# A nanobody against a probable Fe(2+)-trafficking protein

The target is a probable Fe(2+)-trafficking protein from Gammaproteobacteria.

Target sequence: MSKIFCKKYQTELDALNIAPVPGEKGQYIKDNYSAKAWSDWLDLQTMLINENQLDLSNKENRKWLNDQMEKYLNNSDYQKPSGYIPQ

Starting nanobody, numbered sequentially rather than by an antibody scheme: QVQLVETGGGLVQAGGSLRLSCAASGNISSLFYMGWYRQAPGKQRELVAAILSNGSANYADSVQGRFTISRDNAKNAVYLQMNSLTPEDTAVYFCNALKFPTVVDDDELLYWGQGTQVTVSS

Here is the predicted structure of the unmutated complex.
Amino acid sequence: MSKIFCKKYQTELDALNIAPVPGEKGQYIKDNYSAKAWSDWLDLQTMLINENQLDLSNKENRKWLNDQMEKYLNNSDYQKPSGYIPQ
Amino acid sequence: QVQLVETGGGLVQAGGSLRLSCAASGNISSLFYMGWYRQAPGKQRELVAAILSNGSANYADSVQGRFTISRDNAKNAVYLQMNSLTPEDTAVYFCNALKFPTVVDDDELLYWGQGTQVTVSS
């Protein structure tokens, strides 16, 4: 039922049912990106954490990861893990 | 509110094994990242092992091959099997959890347990 024009994939795709993270960031993502874009980000996020062995208790590592998310969603130059296959 | 409680610490002889457990309670539907950290007296807290919700795990070099992290997502629990222990593994071990890794504000979404003492005697 719910469709949205996904800014990442530039096409109409299934919308997210709820904001995927809290706060204004979550609402912005829900309003501008599809469920597929978010799901694909979660897969990439896992690969980035594992390849870089990120200690996520460290705020600077979370800042770095957030920057990668923003670049990914905007189709900018983000770090691509070994074996990553863009959807 | 999320509360983390560690159990399973204690005194063990070098070469022995311990299994640590940590359970999350409260209104918690999923945790993305769970980890074990340790702090020896006079030292900074360090990552020992972390595991993601999909089961992917990372280990500090000093414990690779000796320690195994695992989780039970239905119980919001994380475990650390520690084998071939040495006195250098002596520390307070802390459980940690993070729900949303790209929400950088750290005060409501990063949770720590109270710690459990592990002492390895020679």
């Amino acid at each position: 039922m719910s469709k949205i024009f996904c800014k990442k994939y530039q096409t109409e795709l299934d919308a997210l049912n709820i904001a995927p993270v809290p706060g204004e960031k979550g609402q912005y993502i829900k309003d501008n990106y599809s469920a597929k874009a978010w799901s694909d980000w979660l897969d990439l996020q896992t690969m980035l954490i594992n390849e870089n062995q990120l200690d996520l208790s460290n705020k600077e590592n979370r800042k770095w990861l957030n920057d990668q998310m923003e670049k990914y969603l905007n189709n900018s130059d983000y770090q691509k893990p070994s074996g990553y296959i863009p959807q | 509110q999320v509360q983390l409680v560690e159990t399973g610490g204690g005194l063990v002889q070098a070469g022995g094994s311990l299994r640590l457990s940590c359970a999350a309670s409260g209104n918690i539907s999923s945790l993305f990242y769970m980890g074990w950290y340790r702090q020896a007296p006079g030292k900074q807290r360090e990552l020992v092992a972390a595991i993601l919700s999909n089961g992917s795990a990372n280990y500090a070099d000093s414990v690779q091959g000796r320690f195994t992290i695992s989780r039970d997502n239905a119980k919001n629990a994380v475990y650390l099997q520690m084998n071939s222990l040495t006195p250098e593994d002596t520390a307070v071990y802390f459980c940690n959890a993070l729900k949303f890794p790209t929400v950088v504000d750290d005060d409501e979404l990063l949770y720590w347990g109270q710690g459990t003492q592990v002492t390895v005697s020679s």

All structures and binding outcomes here are computed predictions, not measurements.

## CDR2 and the loops beside it

The first mutant, L52Y in CDR2, is predicted to diminish binding sharply. The binder's Leu52 rests against target Thr46 and Ile49, but with tyrosine there the complex cannot be modelled reliably. The ring may be too bulky, and the starting design remains the running best.

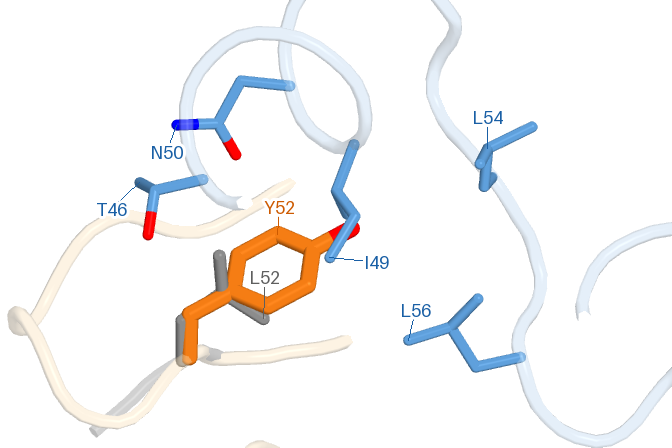
L52Y overlaid on the starting pose near target Thr46 and Ile49, with the old side chain gray, the new one orange and target residues blue. These views use one predicted model apiece and draw its polar contacts as dashes; a bond that most other predictions lack is treated as absent in the text.

With L52Y/N54H/N58T, all in CDR2, the modelled interaction again gets much weaker. The binder's Asn54 only grazes target Thr46, while its Asn58 hydrogen-bonds to target Asn50. No dependable pose emerges, and since L52Y does that alone, we learn little about the other two substitutions.

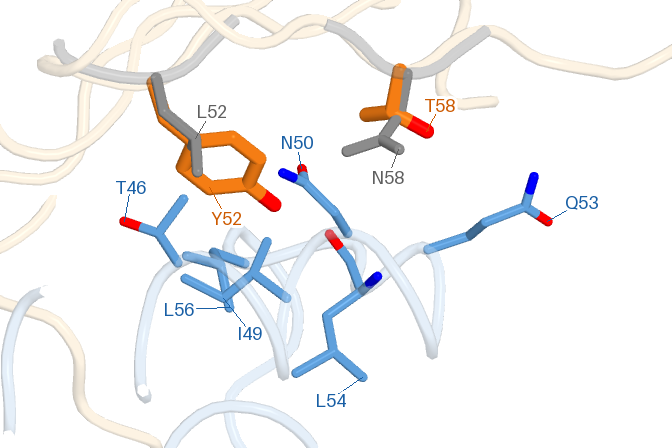
L52Y and N58T overlaid on the starting pose near target Thr46, Ile49 and Asn50.

Y33E/T102L/L109D, spanning CDR1 and CDR3, leaves predicted binding about level and is not kept. Glu33 still touches target Leu56 but loses tyrosine's hydrogen bond to that backbone. Leu102 keeps target Asn66 and Met69 while giving up Lys25 and Leu65, and Asp109 finds no stable partner. Gains elsewhere, including a hydrogen bond from binder Asn54 to target Thr46, may offset these losses.

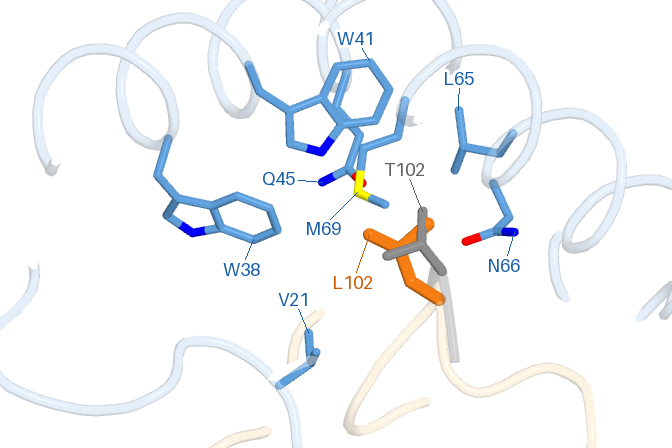
T102L near target Leu65, Asn66 and Met69.

L52N makes the modelled interaction weaker. Asparagine still reaches target Thr46 but loses Ile49, and CDR3 sheds contacts with target Leu65 and Lys25. A polar amide is close to leucine in size, yet probably a poor partner for isoleucine's hydrocarbon side chain.

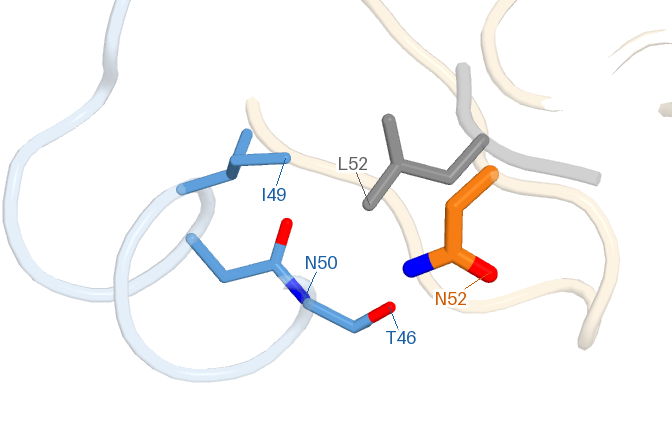
L52N beside target Thr46, Ile49 and Asn50.

The CDR3 mutant L98I/T102Y/V103A brings no clear change in predicted binding, so the running best stands. Tyr102 settles among target Val21, Trp38 and Met69 and hydrogen-bonds to Trp41 and Gln45. Meanwhile, Ile98 loses target Arg62, and the short Ala103 lets go of Val21 and Pro22. Gains and losses may cancel, though their separate effects are unknown.

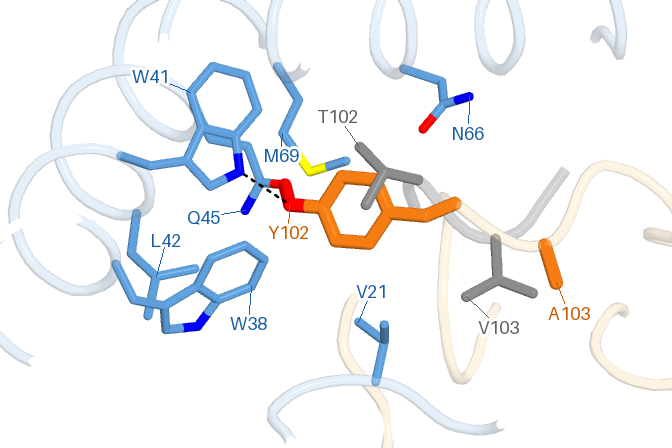
T102Y and V103A near target Val21, Trp38, Trp41 and Gln45.

Back in CDR2, L52I is predicted to diminish binding greatly. Leucine's fit against target Thr46 and Ile49 gives way to an uncertain pose. Isoleucine is equally large and similarly hydrophobic but branches closer to the backbone, which suggests that shape matters here too.

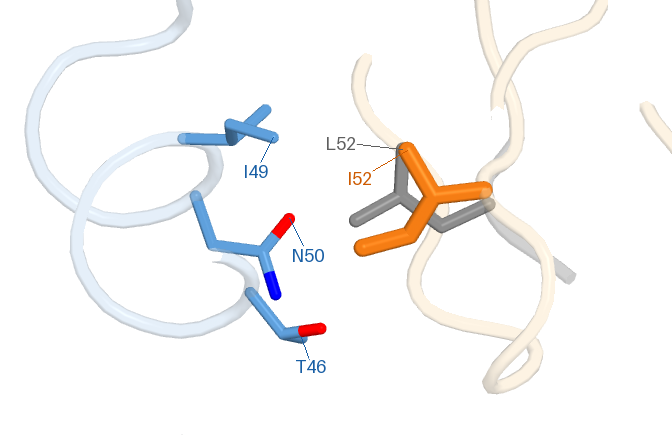
L52I overlaid on the starting pose beside target Thr46 and Ile49.

The modelled interaction also gets far weaker with L52W, and no trustworthy pose results. As with tyrosine, a broad, rigid ring probably cannot fit where leucine meets target Thr46 and Ile49.

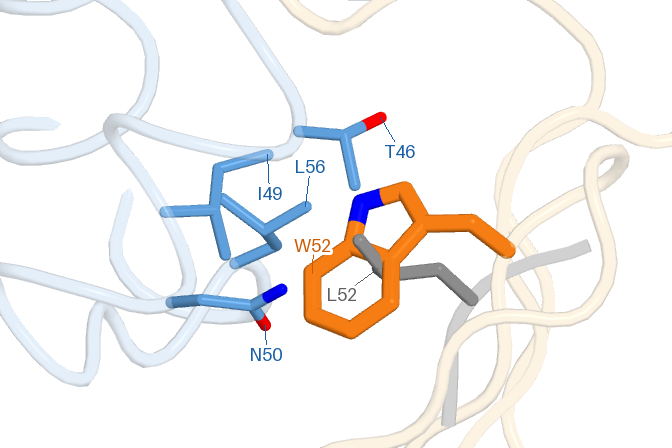
L52W near target Thr46, Ile49, Asn50 and Leu56.

## CDR1, CDR3 and the target's loops

Y33W in CDR1 is predicted to diminish binding steeply. Tyr33 lies against target Leu56 and hydrogen-bonds to its backbone, whereas the tryptophan mutant cannot be placed with confidence. Glu33 lost that bond in a mutant that held level, so added bulk is the likelier problem.

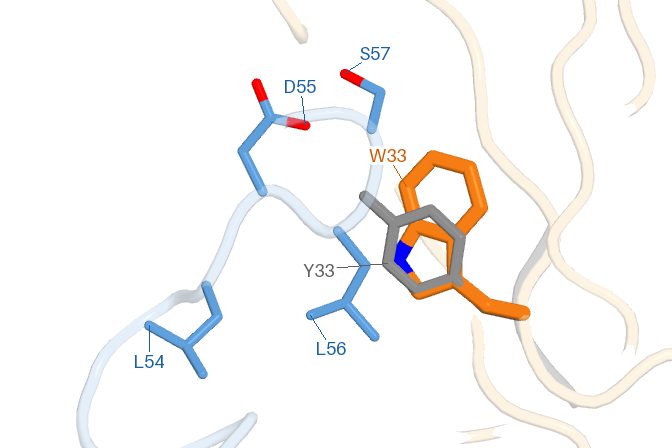
Y33W overlaid on the starting pose near target Asp55, Leu56 and Ser57.

L109Y in CDR3 is predicted to boost binding and becomes the running best. Leu109 only brushes target Pro22, while tyrosine packs against it, a pairing that aromatic rings and prolines often favor. Binder Tyr37, Tyr59 and Asp106 also gain hydrogen bonds to target Ser57, Gln53 and Arg62 respectively, although CDR3 loses some contact with target Leu65 and Asn66. The benefit may therefore extend beyond the ring itself.

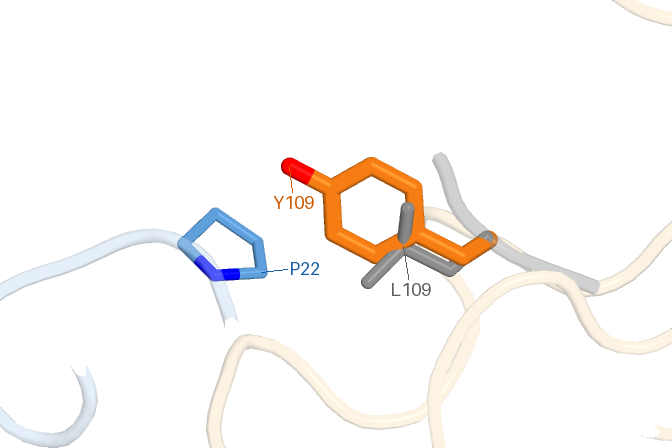
L109Y beside target Pro22.

## The polar contacts of CDR2 and CDR3

Adding N58Y to this new running best makes the modelled interaction much weaker, with no reliable pose. In CDR2, Asn58 hydrogen-bonds to target Asn50. Tyrosine's hydroxyl sits much farther out than asparagine's amide and probably cannot reproduce that bond.

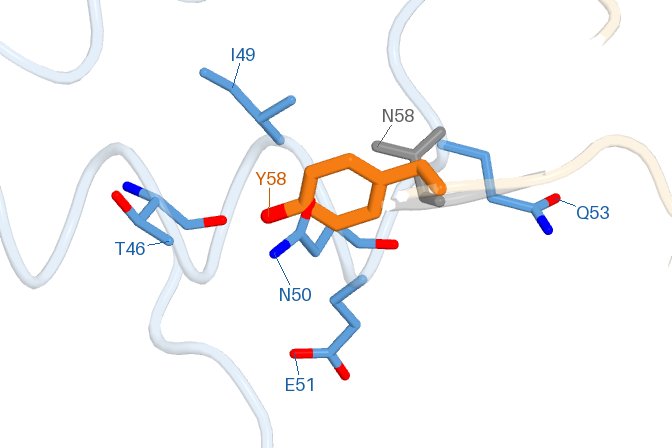
N58Y overlaid on the earlier pose near target Asn50 and Gln53.

L52I/Y59W/D107S is predicted to diminish binding heavily, and its pose is uncertain. Besides changing Leu52, it enlarges CDR2's Tyr59, whose backbone bonds to target Gln53, and removes the salt bridge from CDR3's Asp107 to target Arg62. L52I was already damaging alone, so neither companion can be singled out.

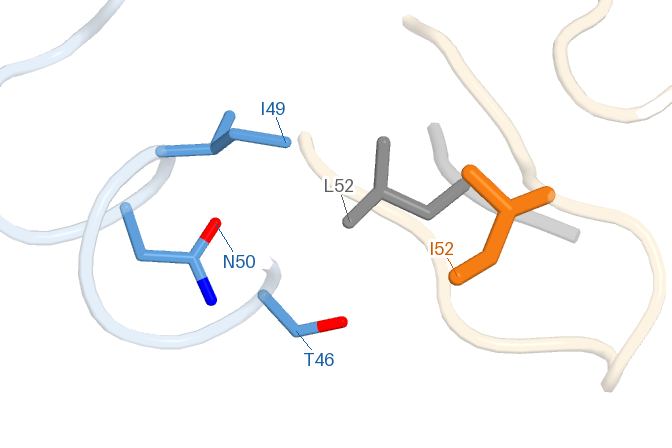
L52I beside target Thr46, Ile49 and Asn50.

With D106E in CDR3, the modelled interaction gets far weaker and the complex has no convincing pose. Asp106 hydrogen-bonds to target Arg62 through its backbone, which glutamate could also do, and the charge is unchanged. The contacts do not explain this result.

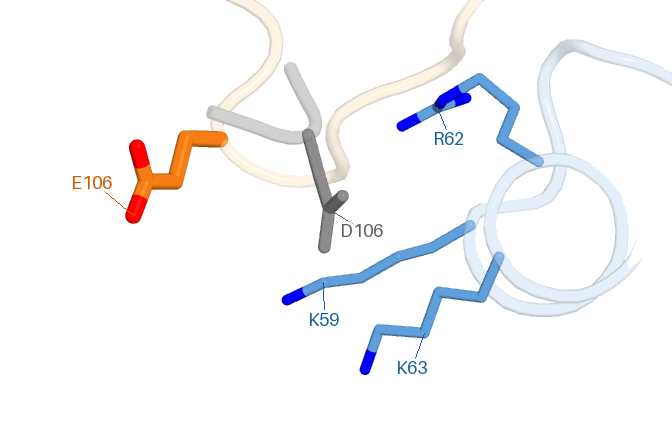
D106E overlaid on the earlier pose near target Lys59, Arg62 and Lys63.

## The helix around target Thr46 and the patch around Pro22

F32Y/L52W/L110H, with one substitution in each CDR, is predicted to diminish binding severely. In the running best, Phe32 lies on target Gln45 and Ile49, Leu52 on Thr46 and Ile49, and Leu110 on Ser57. The mutant yields no dependable pose, which L52W alone could account for.

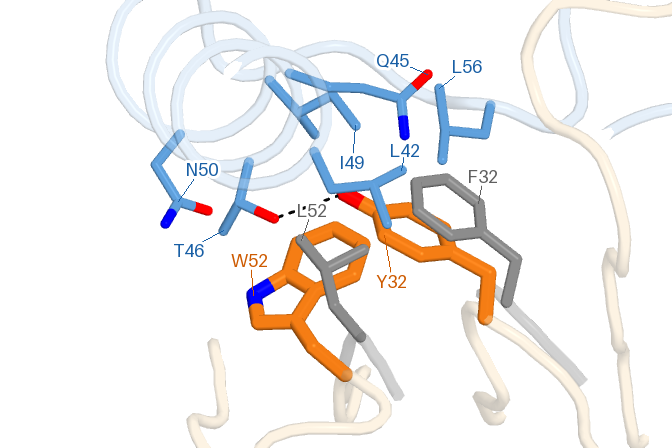
F32Y and L52W near target Gln45, Thr46 and Ile49.

F100L in CDR3 makes the modelled interaction weaker. Phenylalanine covers both target Val21 and Pro22, while leucine retains only Pro22. The smaller side chain seems unable to span this hydrophobic patch.

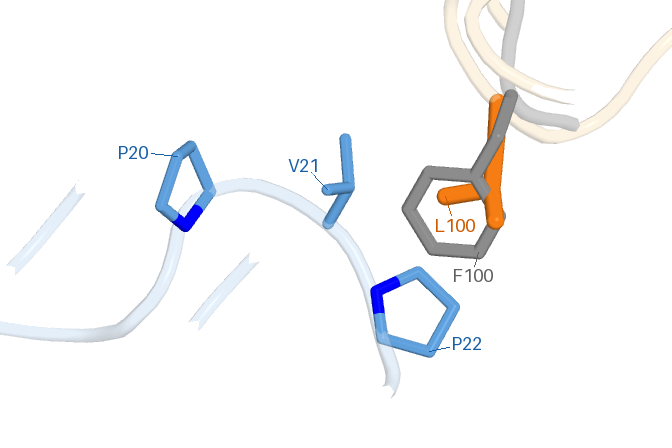
F100L near target Pro20, Val21 and Pro22.

F32Y/L52M/T102E is predicted to boost binding and takes over as the running best. Tyr32 preserves the packing on target Gln45 and Ile49 and adds hydrogen bonds to Gln45 and Thr46, including the latter's backbone. Flexible, unbranched Met52 keeps both of leucine's partners. Thr102 had been barely in reach of target Asn66, whereas Glu102 contacts Val21, Trp38 and Met69 and bonds through its backbone to Lys25. Two hydrogen bonds gained with L109Y, to target Ser57 and Arg62, disappear. None of the three substitutions is tested alone, so the credit belongs to the set.

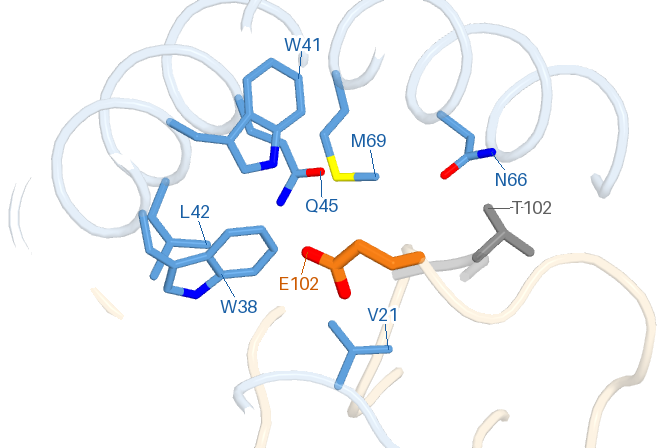
T102E near target Val21, Trp38 and Met69.

F100Y leaves the modelled interaction essentially unchanged and is not carried forward. Tyrosine covers target Val21 and Pro22 just as phenylalanine does, suggesting that the ring matters and the hydroxyl adds little.

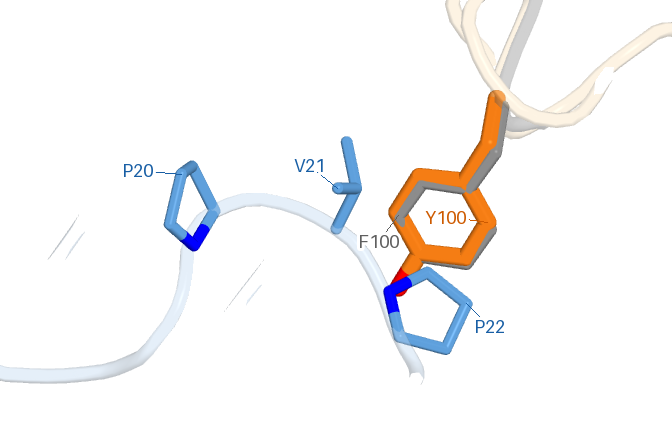
F100Y near target Pro20, Val21 and Pro22.

## The whole interface

The best design overall is F32Y/L52M/T102E/L109Y. Its interface is modelled with confidence, and its predicted binding is far stronger than the starting nanobody's.

Final sequence: QVQLVETGGGLVQAGGSLRLSCAASGNISSLYYMGWYRQAPGKQRELVAAIMSNGSANYADSVQGRFTISRDNAKNAVYLQMNSLTPEDTAVYFCNALKFPEVVDDDEYLYWGQGTQVTVSS

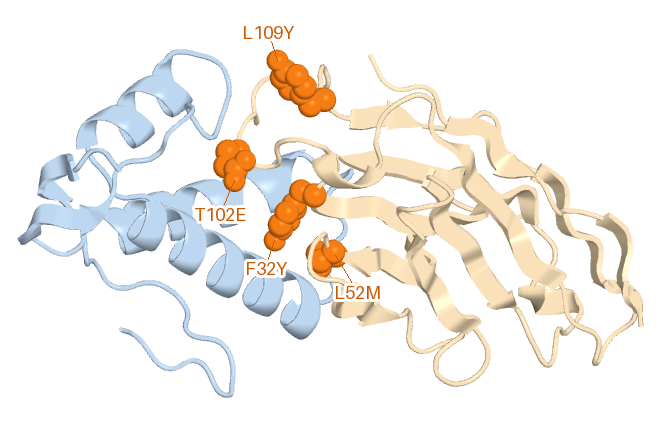
The final complex, with the target pale blue, the binder pale orange and side chains that differ from the start as orange spheres.

Against the target helix bearing Gln45, Thr46, Ile49 and Asn50, the predictions favor a pliable hydrophobic side chain at binder position 52, either leucine or, in the combination tested, methionine. Beside it, Asn58 supplies a compact hydrogen-bonding group, and Tyr32 offers both packing and hydrogen bonds.

At target Val21 and Pro22, they favor aromatic rings: phenylalanine or tyrosine at binder position 100, and tyrosine at 109. Position 102 appears more permissive, though it is only varied alongside other substitutions. The final model also keeps binder Tyr33 on target Leu56, framework Tyr37 on Asp55 and Ser57, and Asp107 paired with Arg62.

The predictions argue against aromatic rings, isoleucine or asparagine at binder position 52, tryptophan at 33, tyrosine at 58, leucine at 100 and glutamate at 106. Even substitutions that look conservative can carry a large predicted cost against this target.